# A nanobody against a SnoaL-like domain

A cysteine on a helix is the most distinctive residue of this site on a SnoaL-like domain-containing protein. Hydrophobic side chains, a few acidic ones and short loops make up the surface around it. The binder is a nanobody (VHH). Every structure and binding effect here is computed, and nothing has been measured.

Target sequence: MSNNLDIIRSLYKAFAIGDIPAVLAVFSPDMHWTEAEGGPYGGVFIGPDAVLENVFMKLCGEWNGFAAVPREFVADGSTVVALGEYSGSYKATGKSFKAPFAHVWKFEDGKVVSFHQYTDTVVHQRPLQA

Starting nanobody: QVQLQESGGGLVQPGGSLRLSCAASGSISSFFVVGWYRQAPGKQRELVAAIIGDDSTRYADSVKGRFTISRDNAKNTVYLQMNSLKPEDTAVYYCTAVDFRDMQQYWGQGTQVTVSS

This is the structural model for those sequences.
């Protein structure tokens, strides 16, 4: 049973109930968070504060009912991959989406040092269009 | 549902001061982020100041040293003290609060600040 896997399972439970402090607490101060380049928030954000400002706050501000629900996990050593589905409605257009995701989490000493989002960026971007 | 109401805007001469207030209909301490944004005509809304978590503060570079954000949890009010005002500070100022429990960002109606030269 992987400690890193337990941490990631708990992270998604915390995110689902809006316990963002608990989510951020598992991040290393200089962790790298990569949003898929073609997606709405594409880029690399360094550290918990940048992730909060550029990802979590934007999800709150721009989407209704945004969810990232994992359905399966693969863990090997310091890497955990979560497979699941995004859903939500874009506030400005009222349009909804569902897209598959793979999240790659990497660990050092029980802390997250990187996150990488892989998703269908066309599907995630579609609600932004009028 | 949370409502935010700004007050304290107005017309002021360059170098003057104003204090904006933002009253919340719920407990202000329950929001992870509270803050102030502003929007000048033809510009995008931009961050002015925020309180994040317990007492971590952030300021836009253009207002550092002149503006101070604070809150009074007992009164459910967020304040923005604006000193040494410049014509470039002219904008509509919006109060905001972020509640990650319902994944919502709340906005006030805005209050106009005009610094005439």
């Amino acid at each position: 049973m992987s400690n890193n896997l337990d941490i990631i399972r708990s992270l998604y439970k915390a995110f689902a109930i809006g316990d963002i402090p608990a989510v951020l607490a598992v991040f290393s101060p200089d962790m790298h968070w990569t949003e898929a380049e073609g997606g709405p928030y594409g880029g690399v954000f360094i550290g918990p504060d940048a992730v909060l400002e550029n990802v979590f706050m934007k999800l709150c501000g721009e989407w209704n009912g945004f969810a990232a629900v994992p359905r399966e996990f693969v863990a090997d050593g310091s890497t955990v991959v979560a497979l699941g589905e995004y859903s939500g409605s874009y506030k400005a257009t009222g349009k909804s989406f569902k897209a598959p995701f793979a999240h790659v989490w990497k660990f050092e000493d029980g802390k997250v040092v990187s996150f990488h989002q892989y998703t269908d960026t066309v599907v995630h971007q579609r609600p932004l269009q009028a | 549902q949370v409502q935010l109401q700004e007050s304290g805007g107005g017309l002021v001469q360059p170098g003057g001061s104003l204090r904006l207030s933002c009253a919340a209909s719920g407990s202000i301490s329950s929001f992870f982020v509270v803050g102030w944004y502003r929007q000048a005509p033809g510009k995008q809304r931009e961050l002015v100041a925020a309180i994040i978590g317990d007492d971590s503060t952030r300021y836009a570079d253009s207002v550092k040293g002149r503006f101070t954000i604070s809150r009074d949890n007992a009164k459910n009010t967020v304040y923005l003290q604006m000193n040494s005002l410049k014509p470039e500070d002219t904008a509509v100022y919006y109060c905001t609060a972020v509640d990650f429990r319902d994944m919502q960002q709340y906005w006030g109606q805005g209050t106009q600040v005009t610094v005439s030269s």

Numbering is sequential along each chain and follows no antibody scheme. All changes are in the nanobody, and each mutant is made from and compared with the baseline, the best design so far. The first baseline is the starting nanobody, which has no reliably predicted position on the target.

## CDR3 and the other binding loops

How would you characterise the impact of M103F and Q105M, both in CDR3, on the bound state?

Result: The bound state is predicted to be greatly stabilised, and this mutant becomes the baseline. A definite pose emerges, with F103 against target L59 and C60, and M105 against target G61. An aromatic ring and a nonpolar chain plausibly suit this hydrophobic stretch of helix, though neither change can be credited alone.

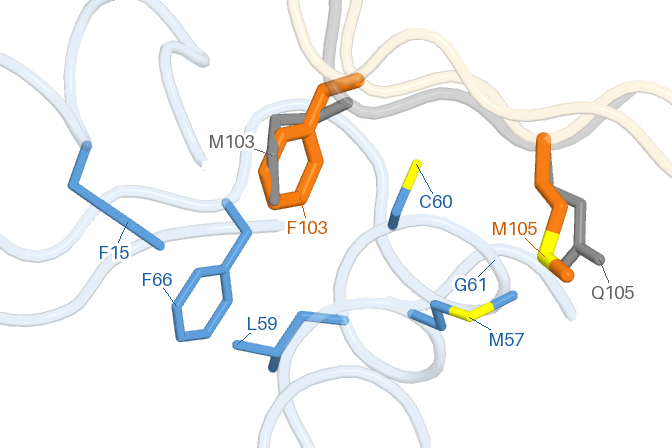
M103F and Q105M near target L59, C60 and G61, with old side chains in gray, new ones in orange and target residues in blue. Throughout, dashed lines are the polar contacts of just the one model drawn; only those that persist from model to model count as bonds in the text.

Do R58Q in CDR2 and F100Y in CDR3 give better affinity than the baseline has?

Result: No, far poorer predicted affinity, with no dependable pose. Baseline R58 lies against target D49 and E53, forming a salt bridge with E53, while F100 nestles among target G18, I20, L52, F56, M57 and C60. Glutamine removes the charge and tyrosine brings a hydroxyl to a nonpolar patch, so either could be responsible.

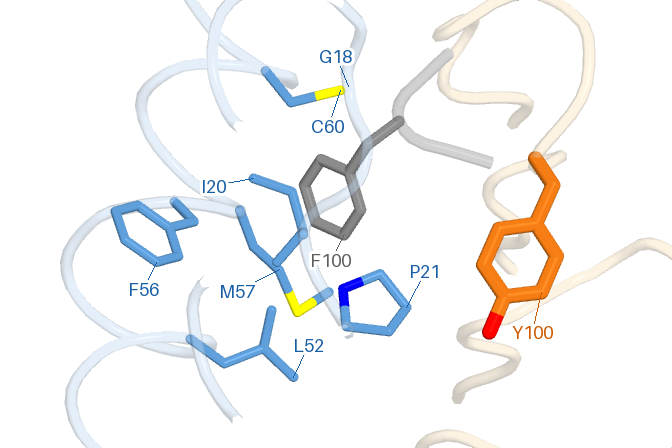
F100Y laid onto the earlier pose, with target I20, L52, F56, M57 and C60.

Is the CDR3 mutant Q104P with M105Q better, worse or a tie?

Result: Much worse in predicted binding, and its placement becomes uncertain. Q104 only grazes target C60 and K91, but proline may constrain the loop's backbone. Restoring glutamine at 105 also removes the methionine that covers target G61.

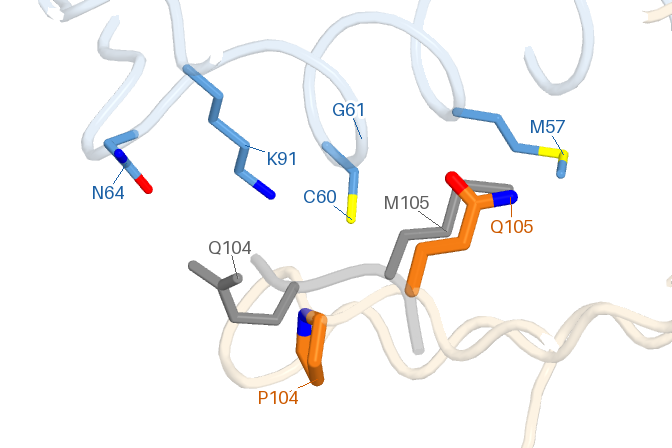
Q104P and M105Q near target C60, G61 and K91.

What do I52H in CDR2 and F103T in CDR3 do to the bound state?

Result: They strongly destabilise it in the prediction, leaving no clear pose. In the baseline, nanobody I52 meets target L52, and F103 rests on target L59 and C60. Both replacements are more polar, and threonine is much shorter than phenylalanine, so the pair probably gives up hydrophobic packing.

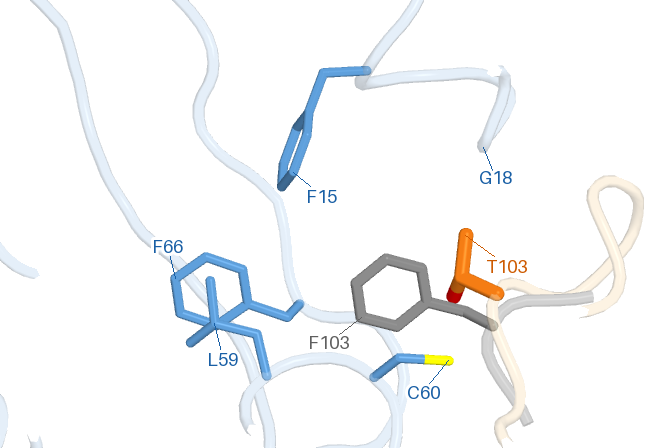
F103T near target L59, C60 and F66.

Does pairing F100Q with F103L in CDR3 improve on the baseline's affinity?

Result: No, computed affinity is far poorer and the pose is unresolved. Both of the rings flanking target C60 are gone. Glutamine is an unlikely match for the nonpolar surface under F100, and leucine, though hydrophobic, lacks the flat face that F103 presents to target L59.

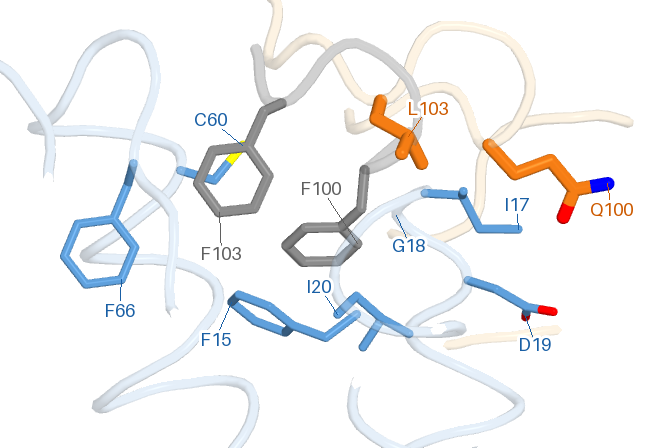
F100Q and F103L laid onto the earlier pose, with target G18, I20, C60 and F66.

Which tag fits I28L in CDR1 with Q104E in CDR3: better, worse or tie?

Result: Better, by a large predicted margin, and both changes enter the baseline. Neither isoleucine nor leucine at 28 keeps a contact with the target. Q104 brushes target C60 and K91, whereas E104 brushes only C60. These contacts do not explain the gain, and no salt bridge to K91 appears.

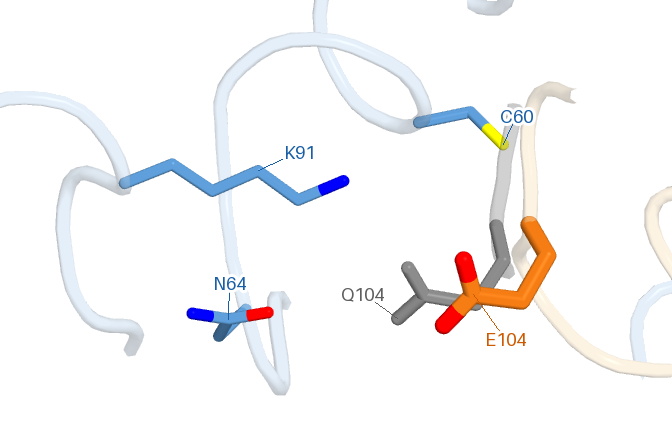
Q104E near target C60, N64 and K91.

How does the bound state respond to F100M and F103H in CDR3?

Result: It is predicted to be heavily destabilised, with no trustworthy pose. In this baseline F103 reaches target F66 as well as L59 and C60. Histidine keeps a ring there but makes it polar, while methionine at 100 stays nonpolar but loses the ring. The patch may need both shape and hydrophobicity.

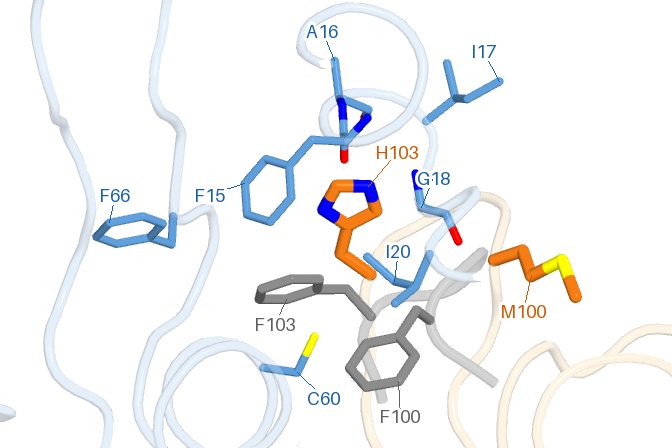
F100M and F103H near target G18, I20, C60 and F66.

## CDR1 and the rim of the interface

Does S30R in CDR1 give better affinity than the baseline has?

Result: No, the modelled affinity is far poorer. Neither serine nor arginine holds a steady contact with the target, so the contacts leave this loss unexplained. A long, charged side chain might disturb the loop itself.

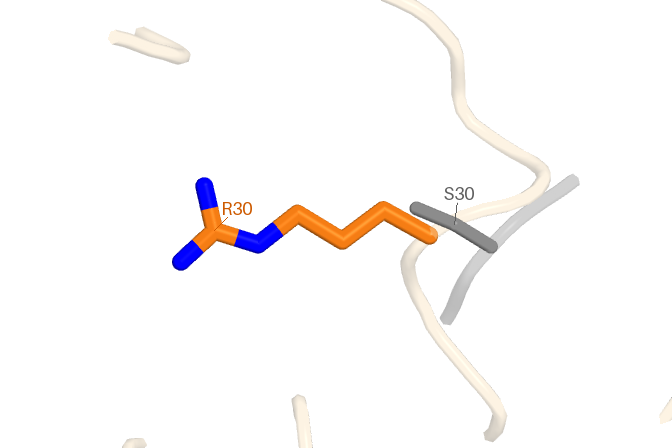
S30R with the old binder laid onto the new pose, and no target residue close enough to draw.

How would you tag F32Y in CDR1: better, worse or tie?

Result: A tie in predicted binding, so the baseline keeps F32. Both rings lie against target P21, L24 and L52. Tyrosine preserves that packing, and its hydroxyl seems to be accommodated without adding anything.

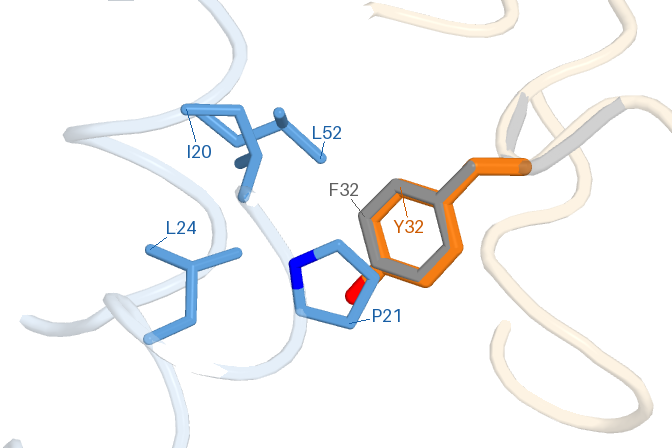
F32Y near target I20, P21, L24 and L52.

What is the impact of D102L in CDR3 on the bound state?

Result: The bound state is predicted to be stabilised, and L102 is carried forward. Position 102 has no lasting target contact before or after, but nanobody M105 gains packing against target C60. The benefit may be indirect, with the swap of a charge for a nonpolar group altering how the loop settles.

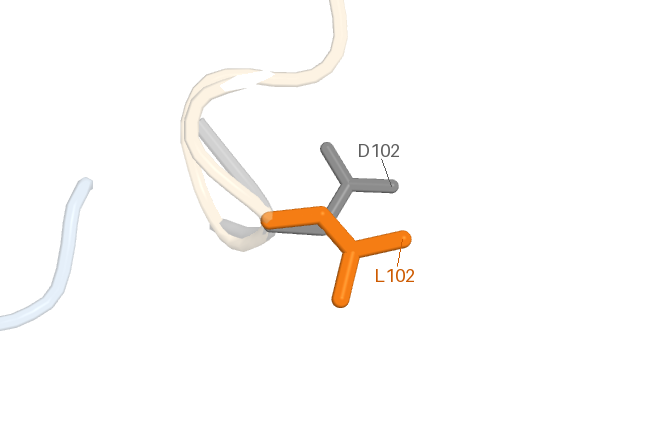
D102L, with no target residue close enough to draw.

## CDR2 and the first residues of CDR3

Does I52H alone, in CDR2, raise affinity above the baseline's?

Result: No, predicted affinity is much poorer. Isoleucine touches only target L52, while histidine keeps that contact, adds packing against target D49 and E53, and hydrogen-bonds to both. The extra contacts do not account for the loss. One possibility is that partly burying these polar groups costs more than the new bonds return.

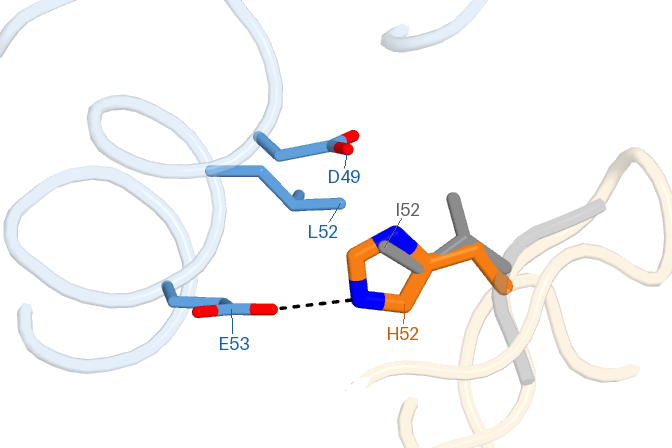
I52H near target D49, L52 and E53.

Is V98S in CDR3 better, worse or a tie?

Result: Far worse in computed binding. Valine lightly touches target M57 and C60, and serine only M57. Elsewhere, nanobody R58 loses its packing against target D49. A small polar residue may give the loop too little support, letting the interface shift.

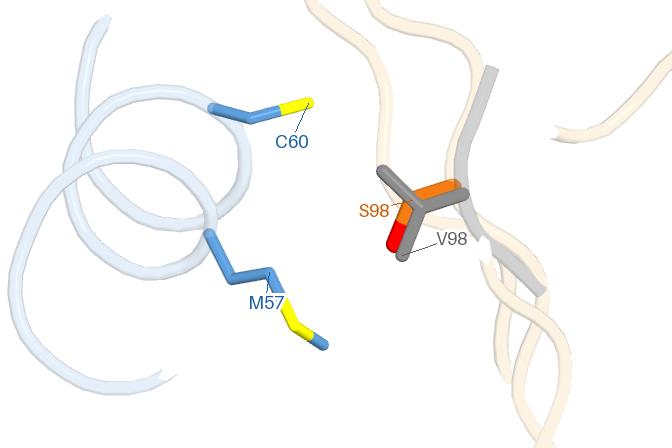
V98S near target M57 and C60.

How would you characterise the effect of D99S and F100Y, in CDR3, on the bound state?

Result: Strong destabilisation is predicted, and no firm pose remains. D99 only skims target C60, though it may help shape the loop. Tyrosine again adds a hydroxyl where F100 meets target I20, L52, F56 and M57. Both mutants containing F100Y fare badly, which casts suspicion on it, but each has a second change.

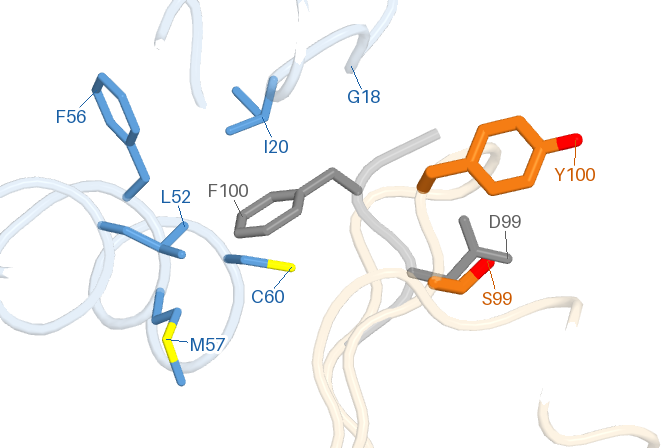
D99S and F100Y laid onto the earlier pose, with target I20, L52, F56, M57 and C60.

Does V98L in CDR3 give better affinity than the baseline has?

Result: No, far poorer affinity is expected. Leucine turns valine's light touch on target M57 and C60 into full packing, but nanobody V33 loses target L52 and nanobody M105 loses C60. Since smaller serine and larger leucine both disrupt contacts elsewhere, valine's size and shape probably help seat the rest of the binder.

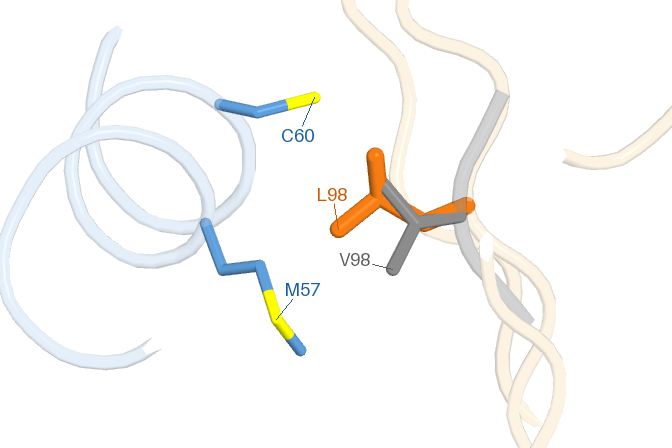
V98L near target M57 and C60.

Which tag suits D99L with F103L in CDR3: better, worse or tie?

Result: Worse, with a large predicted loss and no reliable placement. Leucine replaces both the aspartate at the fringe of target C60 and the ring lying on target L59, C60 and F66. Altered loop shape or poorer packing could be the cause.

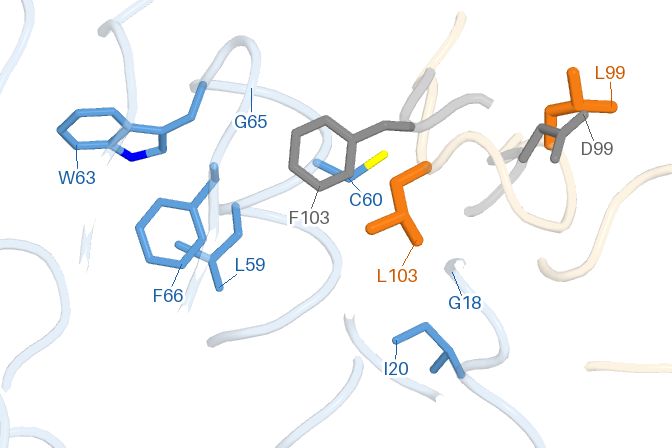
D99L and F103L laid onto the earlier pose, with target L59, C60 and F66.

## The arginines and other loop positions

What do V33I in CDR1 and R101N in CDR3 do to the bound state?

Result: They are predicted to destabilise it greatly, and the pose becomes uncertain. Baseline V33 fits against target L52 and M57, where isoleucine's extra carbon might crowd it. R101 forms a salt bridge with target D19, which neutral asparagine cannot replace. The two effects cannot be separated.

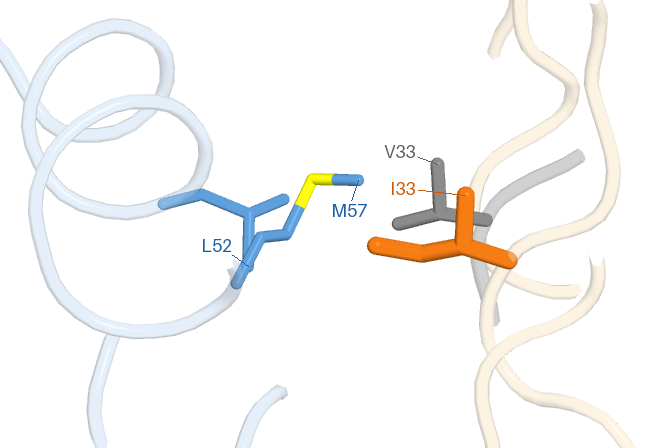
V33I near target L52 and M57.

Do R58N in CDR2 and D99I in CDR3 improve affinity over the baseline?

Result: No, predicted affinity is far poorer, without a settled pose. Asparagine lacks the reach and charge with which R58 lies on target D49 and pairs with target E53. Isoleucine also replaces the aspartate that skims target C60. The lost salt bridge is a plausible cause, but it is not isolated.

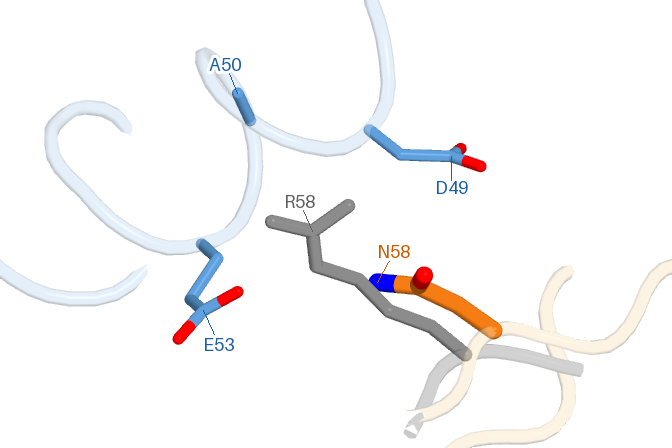
R58N near target D49, A50 and E53.

## The whole interface

The best design overall carries I28L, D102L, M103F, Q104E and Q105M. It has a confidently modelled interface and is predicted to bind far better than the starting nanobody.

Final nanobody: QVQLQESGGGLVQPGGSLRLSCAASGSLSSFFVVGWYRQAPGKQRELVAAIIGDDSTRYADSVKGRFTISRDNAKNTVYLQMNSLKPEDTAVYYCTAVDFRLFEMYWGQGTQVTVSS

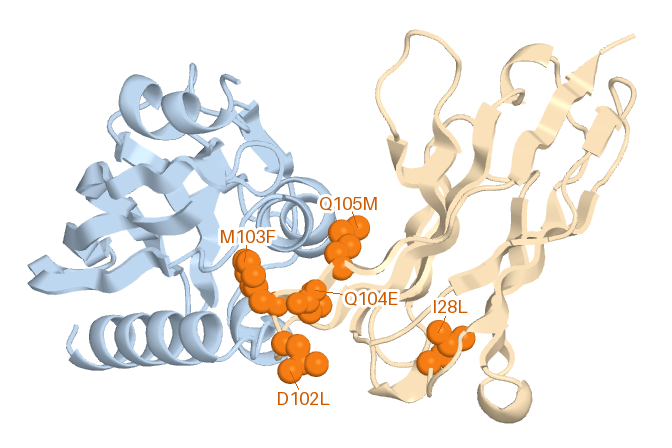
The final complex, with the target in pale blue, the binder in pale orange and side chains that differ from the start as orange spheres.

The predictions favor a hydrophobic core around target C60. Nanobody F100 covers the patch running from target G18 and I20 to L52, F56, M57 and C60, F103 lies on target L59, C60 and F66, and M105 covers target C60 and G61. Every mutant that replaces one of these three loses its pose, although each carries two changes.

Around that core, the favored binder has an aromatic ring at 32, phenylalanine or tyrosine, facing target P21, L24 and L52. Compact nonpolar residues at V33, I52 and V98 face target L52 or M57. Framework Y37 and L47 rest on target M57 and E53 respectively, but are never varied. At the acidic edges, R58 pairs with target E53 and R101 with target D19. The predictions also favor L102, and L28 together with E104, despite little or no direct contact.

On the same predictions, avoid arginine at 30, histidine at 52, and serine or leucine at 98, each costly on its own. Paired changes give weaker grounds for avoiding proline at 104, isoleucine at 33, and replacement of D99 or either salt-bridging arginine. A new contact is not enough to justify a change, since H52 and L98 both add contacts and are predicted to bind far worse.